# Editing a minibinder against a ketosteroid isomerase family protein

The target was a ketosteroid isomerase family protein from Cyanophyceae.

Target sequence: MTIANTEHSRITIEGIDEPTISRYFETLNAGEFGQTAGLFAESGTLIAPFEEGVTGREAIEAYLSEEAKGLIAFPRQGTREVFEDGSLQIVVVGKVQTPLFTVNVEWTFRLTPAGQIESVTVKLLANPRELLNLRQFA

Starting binder: SEVIEAVRELLSDRPELAESIIRLARELVERVPGEPTDEDMKRIHKELKARFGGELKSLTLAALLFIAVIDYYENR

Predicted structure:
């Protein structure tokens, strides 16, 4: 898939070269939430911290439109595990910049063998000072 | 606590909002018998969204809740 003349920022994640993962962050950061939701399997689920999962492309697009505007994800590095059926688990760590502060975040993606997102779970990382990185936002 | 003071400095434009959120999160955590389960955290987060969701995004409220929980257990 060519992203011809889009305004997406390119995203390179150390250790991860799966196109679906890069496109997830690129479209999310560009606010193109329909394209982000389109990366999910039809019954795919997004699970934000301390929330029930949001299932299905329409629901995921609506959720991101409400909650992800103004947020910029900065994935830094990740690891992957390939299962016997060809599905993948990919864990990415990085930061999300909000209008008030940056949070350190872990994304755990489960991809189908066809490369669609079956689920992504977003988790806050535990060190309070590292979590907020308070001085870099001021 | 040190963490709470750092959050107050970050949110200096809206210190009363930050304090209100943290105080409410602490009160809700304190009512939980024992350590909060995942379901307790979801319930508390939902209450924070109901009160403050018009002003802050869900991820921001989740981070403030997490800070409140850490602060509560460091000071009990």
């Amino acid at each position: 898939m060519t992203i011809a003349n889009t305004e997406h920022s390119r995203i390179t994640i150390e250790g991860i070269d799966e196109p679906t993962i890069s496109r997830y962050f690129e479209t999310l950061n560009a606010g193109e939430f329909g394209q982000t939701a389109g990366l999910f399997a039809e019954s795919g689920t997004l699970i934000a911290p301390f929330e029930e999962g949001v299932t299905g492309r329409e629901a995921i697009e609506a959720y991101l439109s409400e909650e992800a505007k103004g947020l910029i994800a900065f994935p830094r590095q990740g690891t992957r595990e390939v299962f016997e059926d060809g599905s993948l688990q990919i864990v990415v760590v990085g930061k999300v910049q909000t209008p008030l502060f940056t949070v350190n975040v872990e994304w755990t993606f489960r991809l189908t063998p066809a490369g669609q997102i079956e689920s992504v779970t977003v988790k806050l990382l535990a060190n309070p000072r590292e979590l907020l990185n308070l001085r870099q936002f001021a | 606590s040190e963490v709470i003071e750092a959050v107050r400095e970050l949110l200096s434009d809206r210190p009363e909002l930050a304090e209100s959120i943290i105080r409410l999160a602490r009160e809700l955590v304190e009512r939980v018998p024992g350590e909060p389960t995942d379901e307790d955290m979801k319930r508390i987060h939902k209450e924070l969204k109901a009160r403050f969701g018009g002003e802050l995004k869900s991820l921001t409220l989740a981070a403030l809740l997490f800070i409140a929980v850490i602060d509560y257990y460091e000071n009990r």

Nothing was measured experimentally; all structures and binding effects were computational predictions.

## Design 1

Ala6Leu/Leu10His/Ala62Val scored below the starting binder. Leu6 reached target Leu132 and Leu134, but the more polar His10 gave up target Phe101. Val62 spread onto target Pro49 and Leu124, while binder Leu59 left Pro49. The added hydrophobic contacts may not have repaid those lost.

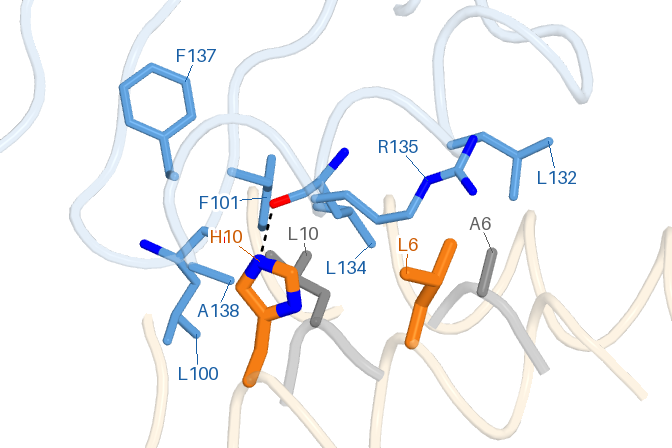
Leu10His and Ala6Leu near target Leu100, Phe101, Leu132 and Leu134, with old side chains gray, new ones orange and target residues blue. Dashes in these pictures mark polar contacts in a single prediction; the discussion ignores those that don't recur across predictions.

## Design 2

Val7Lys/Lys49Phe/Leu59Ala, also made from the starting binder, was predicted to impair binding severely. Phe49 could not keep lysine's salt bridges to target Glu51 and Glu67, and Ala59 lost leucine's packing against target Pro49, Val96 and Val103. Position 7 stayed unengaged. The binder shifted, plausibly because charged and hydrophobic anchors disappeared together.

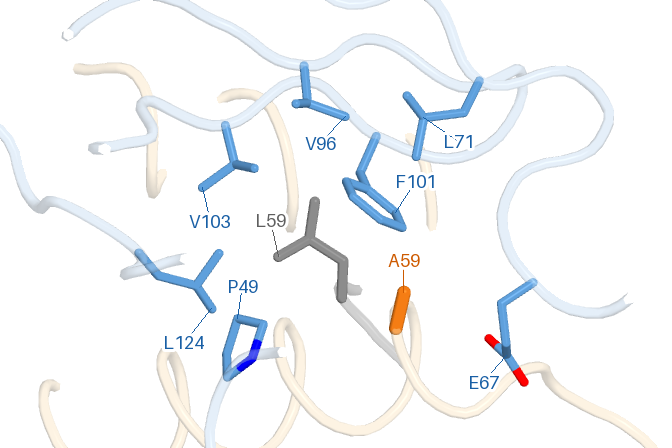
Leu59Ala beside target Pro49, Glu67, Val96 and Val103.

## Design 3

Val3Tyr/Leu10Ile/Leu64Ile/Ile70Met was computed to be favorable and replaced the starting binder as the best design so far. Tyr3 rested against target Pro128, which valine had only grazed, and Ile10 retained target Leu100 and Phe101. Positions 64 and 70 gave up their contacts with Phe101 and Pro128, respectively. Aromatic rings pack well against proline, so Tyr3 may have helped, but the contacts did not fully explain the gain.

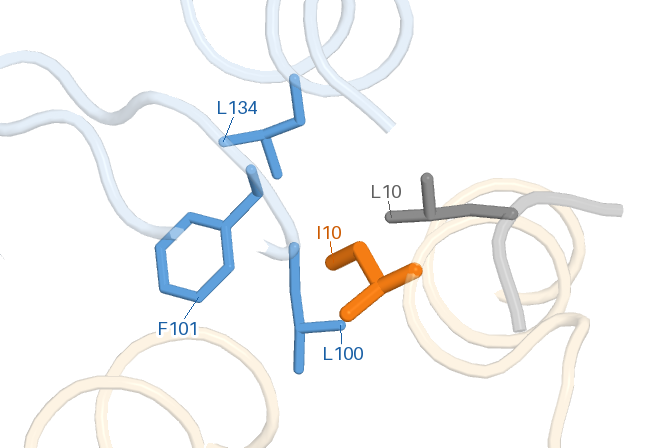
Leu10Ile near target Leu100 and Phe101, with the old binder overlaid on the new pose.

## Design 4

Glu9Trp/Lys42Arg/His45Lys/Ala62Val scored far below design 3. Trp9 stayed against target Arg135, and Lys45 gained a salt bridge to target Glu51. Arg42, although still positive, lost the bridge to target Glu52, and Val62 again met target Pro49 as binder Leu59 left it. Conserving a charge did not conserve its pairing.

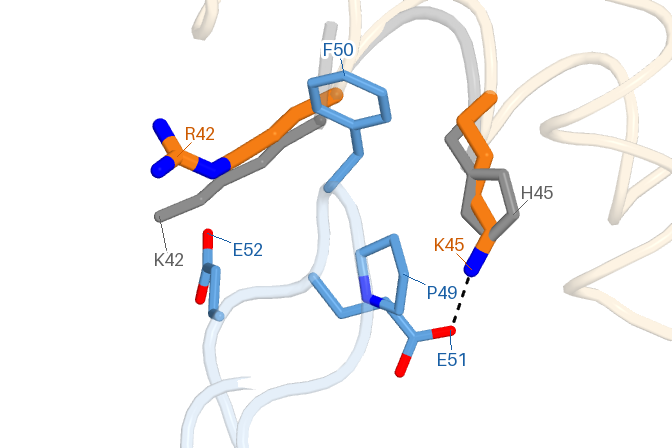
His45Lys and Lys42Arg beside target Phe50, Glu51 and Glu52.

## Design 5

Met41Phe/Lys42Asn/Ser58Asn/Leu59Ile was much less likely to bind than design 3, by the model. Phe41 kept target Phe50, and Asn58 hydrogen-bonded to target Glu51. However, the short, neutral Asn42 only brushed the target's Phe50–Glu52 loop, and Ile59 traded target Pro49 for Leu71. A new salt bridge from binder Lys46 to Glu52 apparently could not compensate.

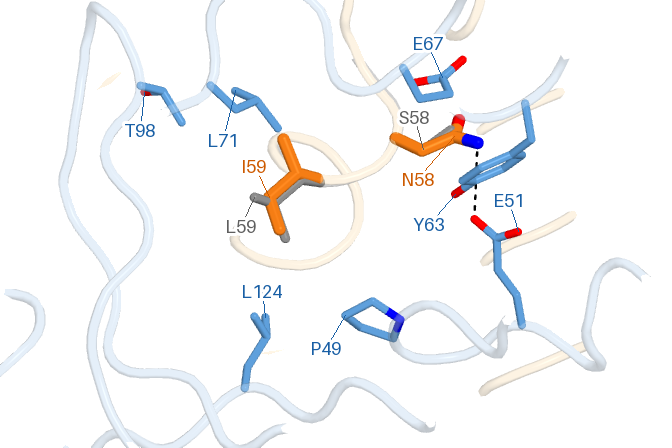
Leu59Ile and Ser58Asn near target Pro49, Glu51, Glu67 and Leu71.

## Design 6

Lys42Arg/His45Tyr/Lys57Gln/Phe66Tyr was inferior to design 3 by the score. Tyr45 hydrogen-bonded to target Glu51, Gln57 to the target backbone at Glu67 and Lys69 instead of Glu66, and Tyr66 to that at Leu125 and Ala126. Arg42 again lost the salt bridge to target Glu52. The new bonds may have added little, since polar groups must shed water to form them.

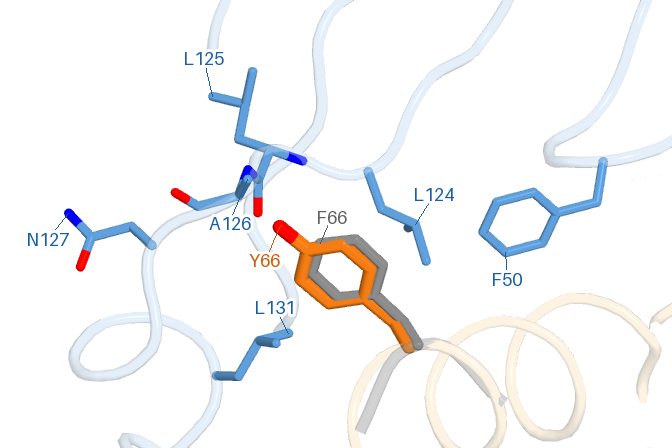
Phe66Tyr beside target Leu124, Leu125, Ala126 and Leu131.

## Design 7

Ile10Trp/His45Gln/Thr60Ile/Ala62Val was computed to be strongly unfavorable against design 3. Trp10 added target Leu134, Ile60 added Leu100, and Val62 added Pro49 and Leu124. Meanwhile Gln45 lost target Glu51, and the unedited binder Lys42 lost its salt bridge. Broader hydrophobic coverage seemed a poor exchange for the hold on the acidic loop.

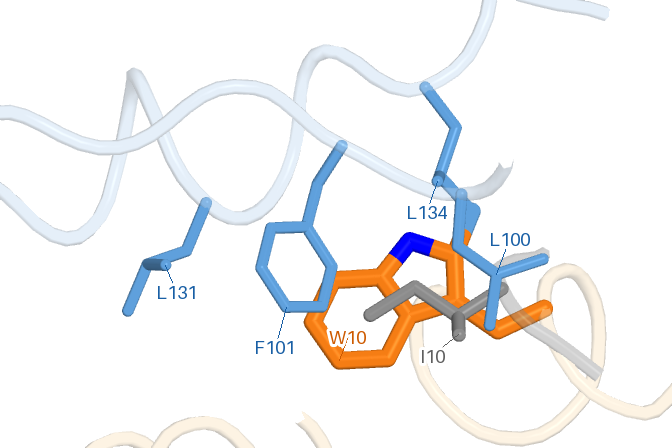
Ile10Trp near target Leu100, Phe101 and Leu134.

## Design 8

Leu59Pro/Leu65Gly/Phe66Glu scored below design 3. Pro59 lost target Pro49, and neither Gly65 nor Glu66 maintained packing against target Phe50. Besides stripping nonpolar surface from around that ring, the edits put proline and glycine, both poor helix formers, into the binder's fourth helix and may have destabilized it.

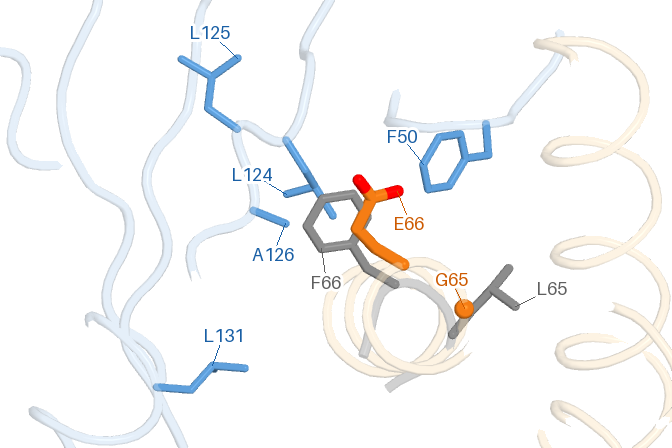
Phe66Glu and Leu65Gly beside target Phe50 and Ala126.

## Design 9

Lys42His/His45Asn/Ser58Lys/Thr60Met was predicted to impair binding greatly relative to design 3. The replaced residues had engaged target Phe50, Glu51, Glu52, Glu67 and Phe101. The edited binder could not be placed reliably, so there were no trustworthy new contacts to interpret.

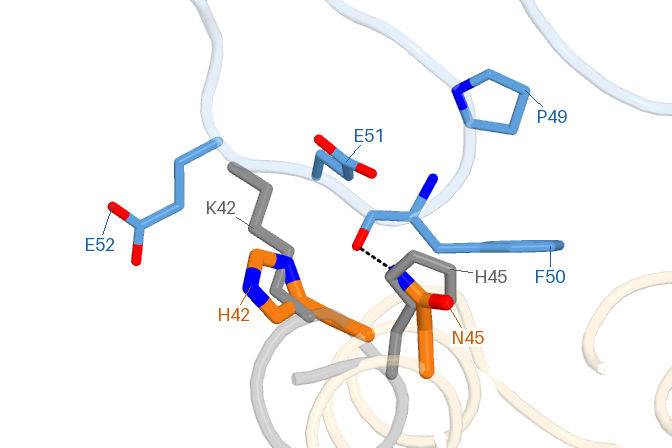
Lys42His and His45Asn with target Phe50, Glu51 and Glu52.

## Design 10

Lys42Gln/Ser58Lys/Phe66Tyr was far inferior to design 3 by the score. Gln42 kept target Phe50 but lacked the charge to pair with Glu52. Lys58 retained the backbone hydrogen bond to target Glu67 but lost the one made by serine's hydroxyl. These losses probably outweighed Tyr66's bond to the backbone of target Ala126.

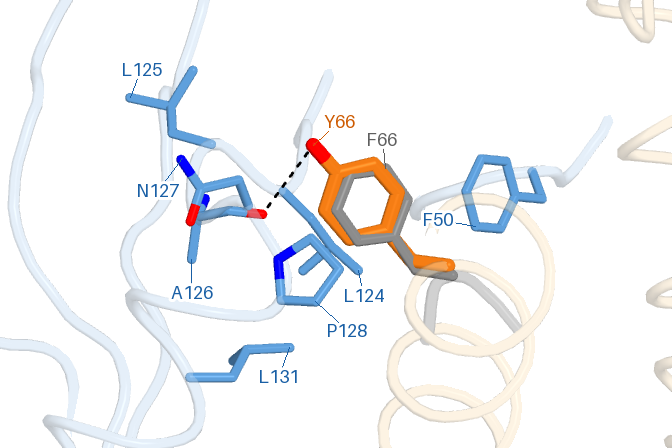
Phe66Tyr near target Phe50, Leu125 and Ala126.

## Design 11

Thr37Ser/Glu55Gln/Ile64Ala/Phe66Gln was less likely to bind than design 3, by the model. Positions 37, 55 and 64 had no persistent target contact before or after. Gln66 lay against target Phe50, Leu124 and Ala126 without hydrogen bonding to them. An unsatisfied amide, or poorer internal packing around Ala64, could have been responsible.

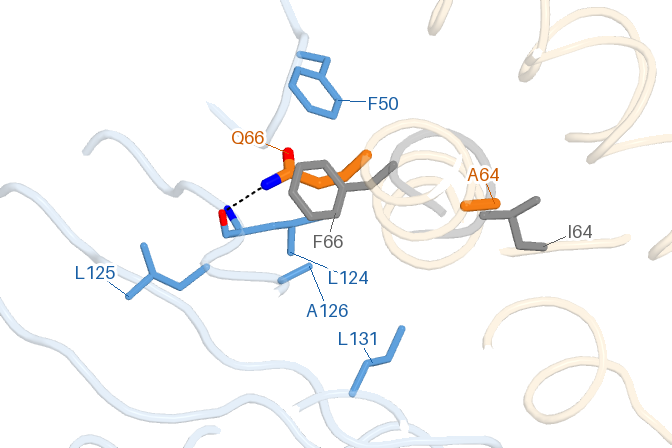
Phe66Gln and Ile64Ala with target Phe50, Leu124 and Ala126.

## Design 12

Lys49Leu/Leu59Gln/Ala63Leu was computed to be unfavorable against design 3. Leu63 extended from target Phe101 to Val103 and Leu134, a reasonable hydrophobic match. Yet Leu49 forfeited the salt bridge to target Glu51, polar Gln59 left target Pro49 for Glu67, and binder Thr60 lost Phe101, which together may have cost more.

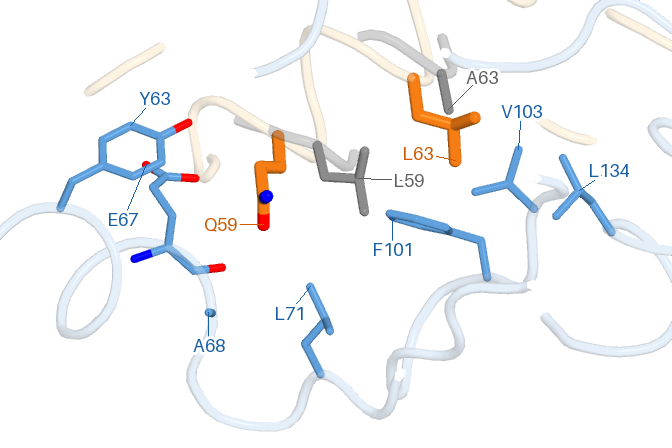
Leu59Gln and Ala63Leu near target Glu67, Phe101, Val103 and Leu134.

## Design 13

Met41Lys/Thr60Ala/Ala62Asn scored far below design 3. Lys41 and Ala60 still touched target Phe50 and Phe101, respectively. Asn62 hydrogen-bonded to target Glu51 and the Pro49 backbone, while binder Lys49 switched from Glu51 to Glu67 and binder Leu59 lost Pro49. The larger residue at 62 may have disturbed its neighbors.

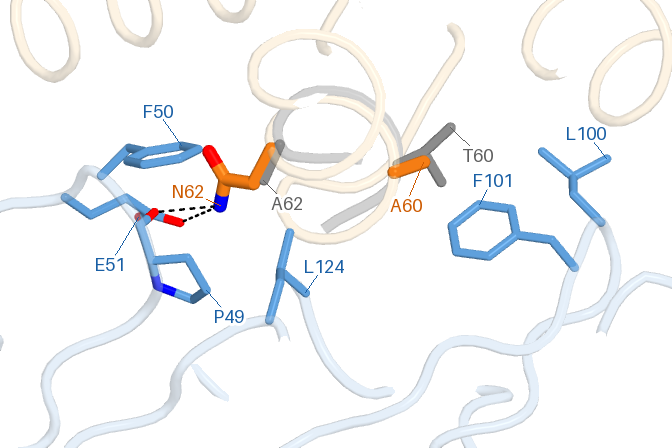
Ala62Asn and Thr60Ala beside target Pro49, Phe50, Glu51 and Phe101.

## Design 14

Glu2Ile/Met41Ile/Thr60Ser was predicted to impair binding sharply compared with design 3. The edited positions kept their respective target partners, Leu132, Phe50 and Phe101, so the contacts did not explain the drop. The loss of threonine's methyl group beside Phe101 was one possible contributor.

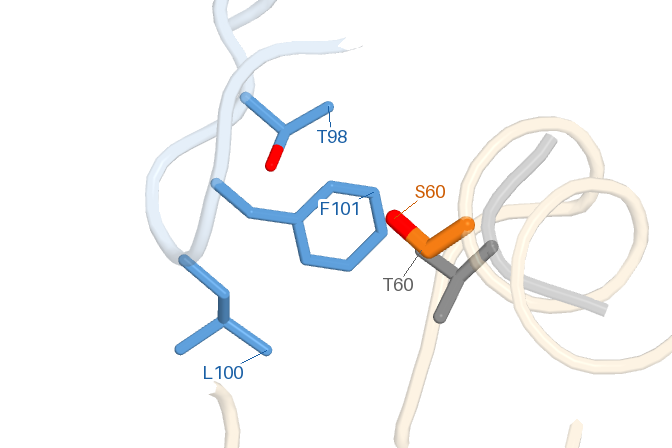
Thr60Ser near target Thr98, Leu100 and Phe101.

## Design 15

Ile10Val/Thr60Trp/Phe66Gly was, by the model, far less likely to bind than design 3. Val10 exchanged target Phe101 for Leu134, bulky Trp60 covered Leu100 and Phe101, and Gly66 scarcely reached target Phe50. Added bulk at one site apparently could not replace a side chain removed at another.

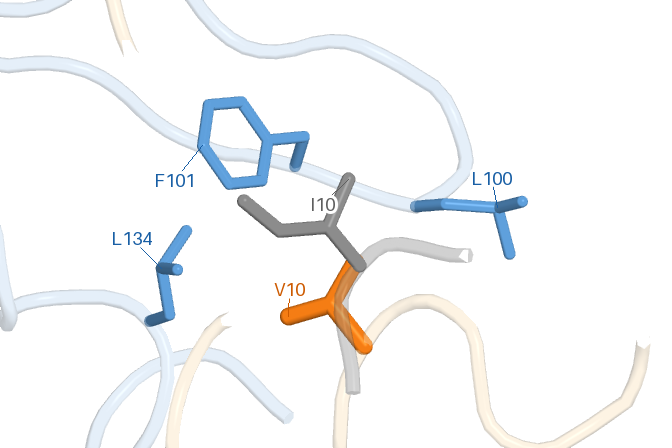
Ile10Val beside target Leu100, Phe101 and Leu134.

## Design 16

Met41Leu/Ala63Arg/Phe66Gln scored above design 3 and was carried forward as the best design so far. Leu41 preserved packing against target Phe50, and the long Arg63 side chain spanned target Phe101 and Val103. Gln66 gave up Phe50 but, unlike in design 11, hydrogen-bonded to the target backbone at Leu124 and Leu125. A satisfied amide and the longer reach at 63 may both have helped, though neither was tested alone.

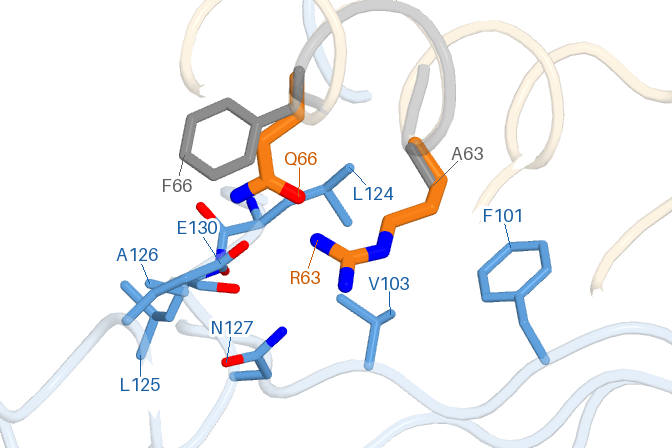
Phe66Gln and Ala63Arg near target Phe101, Val103, Leu124 and Leu125.

## Design 17

Leu41Arg/Lys42Arg/Lys57His was inferior to design 16 by the score. Both arginines lay against target Phe50, but Arg42 touched target Glu52 without forming lysine's salt bridge. His57 lost the hydrogen bond to the backbone of target Glu66. Either polar loss could have mattered.

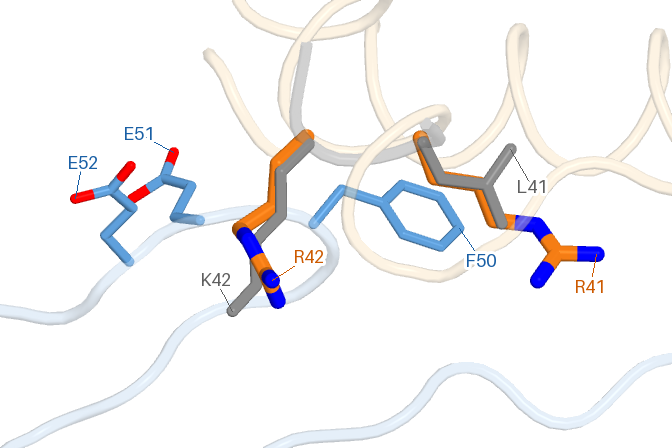
Lys42Arg and Leu41Arg beside target Phe50, Glu51 and Glu52.

## Design 18

Asp38Tyr/Glu47Gly/Arg63Val scored about level with design 16, which was retained. Tyr38 gained packing and a hydrogen bond to the backbone at target Phe50, while position 47 remained unengaged. Val63 kept target Phe101 and Val103 and added Leu124, but binder Gln66 lost its bond to target Leu125. Gains and losses may have cancelled, and a charge at 63 seemed dispensable here.

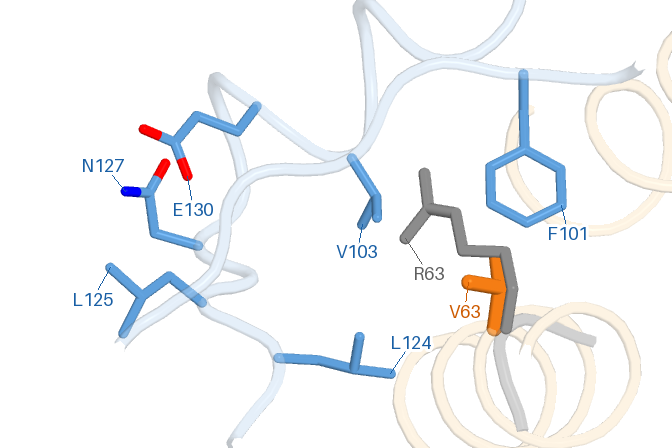
Arg63Val near target Phe101, Val103 and Leu124.

## Design 19

Leu41Gln/Lys57His/Ala62Ile/Arg63Trp was computed to be highly unfavorable against design 16. Gln41 kept target Phe50, and His57 bonded to the target backbone at Lys69 instead of Glu66. Ile62 added target Pro49 and Leu124, while Trp63 left Val103 for Leu131 and Leu134. The binder moved and its Lys42 lost the salt bridge, suggesting too much bulk at the center of the interface.

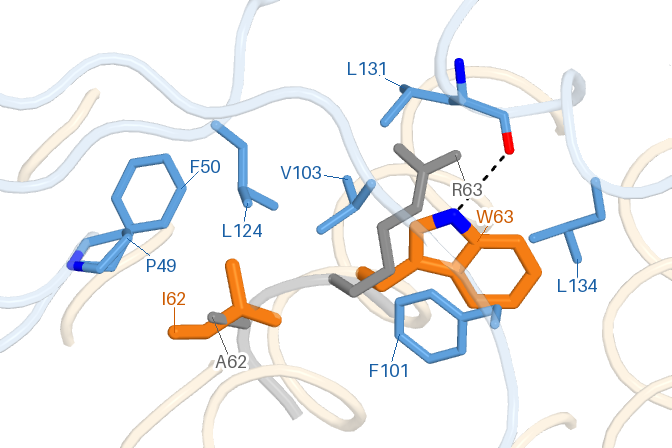
Arg63Trp and Ala62Ile among target Pro49, Phe50, Phe101 and Leu131.

## What the target wants from a binder

Design 16 was the best overall, scoring far above the start with a confidently predicted interface. It carried Val3Tyr/Leu10Ile/Met41Leu/Ala63Arg/Leu64Ile/Phe66Gln/Ile70Met.

Final binder: SEYIEAVREILSDRPELAESIIRLARELVERVPGEPTDEDLKRIHKELKARFGGELKSLTLARILQIAVMDYYENR

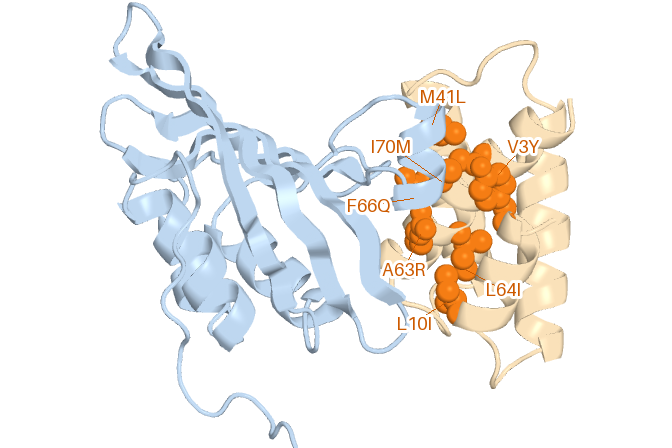
The final complex, with the target pale blue, the binder pale orange and side chains that differ from the start as orange spheres.

The predictions favored close packing around two target rings. Binder Leu41, Lys42, His45, Ala62 and Leu65 surrounded Phe50, while Ile10, Leu59, Thr60 and Arg63 met Phe101. Polar anchors flanked this core: binder Lys42 paired with target Glu52, Ser58 bonded to Glu67, and Lys57 and Gln66 bonded to the target backbone.

Because edits always came in groups, individual preferences remained inferences. The predictions favored lysine specifically at 42, a small hydroxyl at 58, leucine at 59, threonine at 60 and nothing larger than alanine at 62. Position 63 accepted arginine or valine against target Phe101 and Val103, and glutamine suited 66 when its amide found backbone partners. They argued against crowding the center, placing glycine or proline in the fourth helix, and trading established anchors for additional contacts.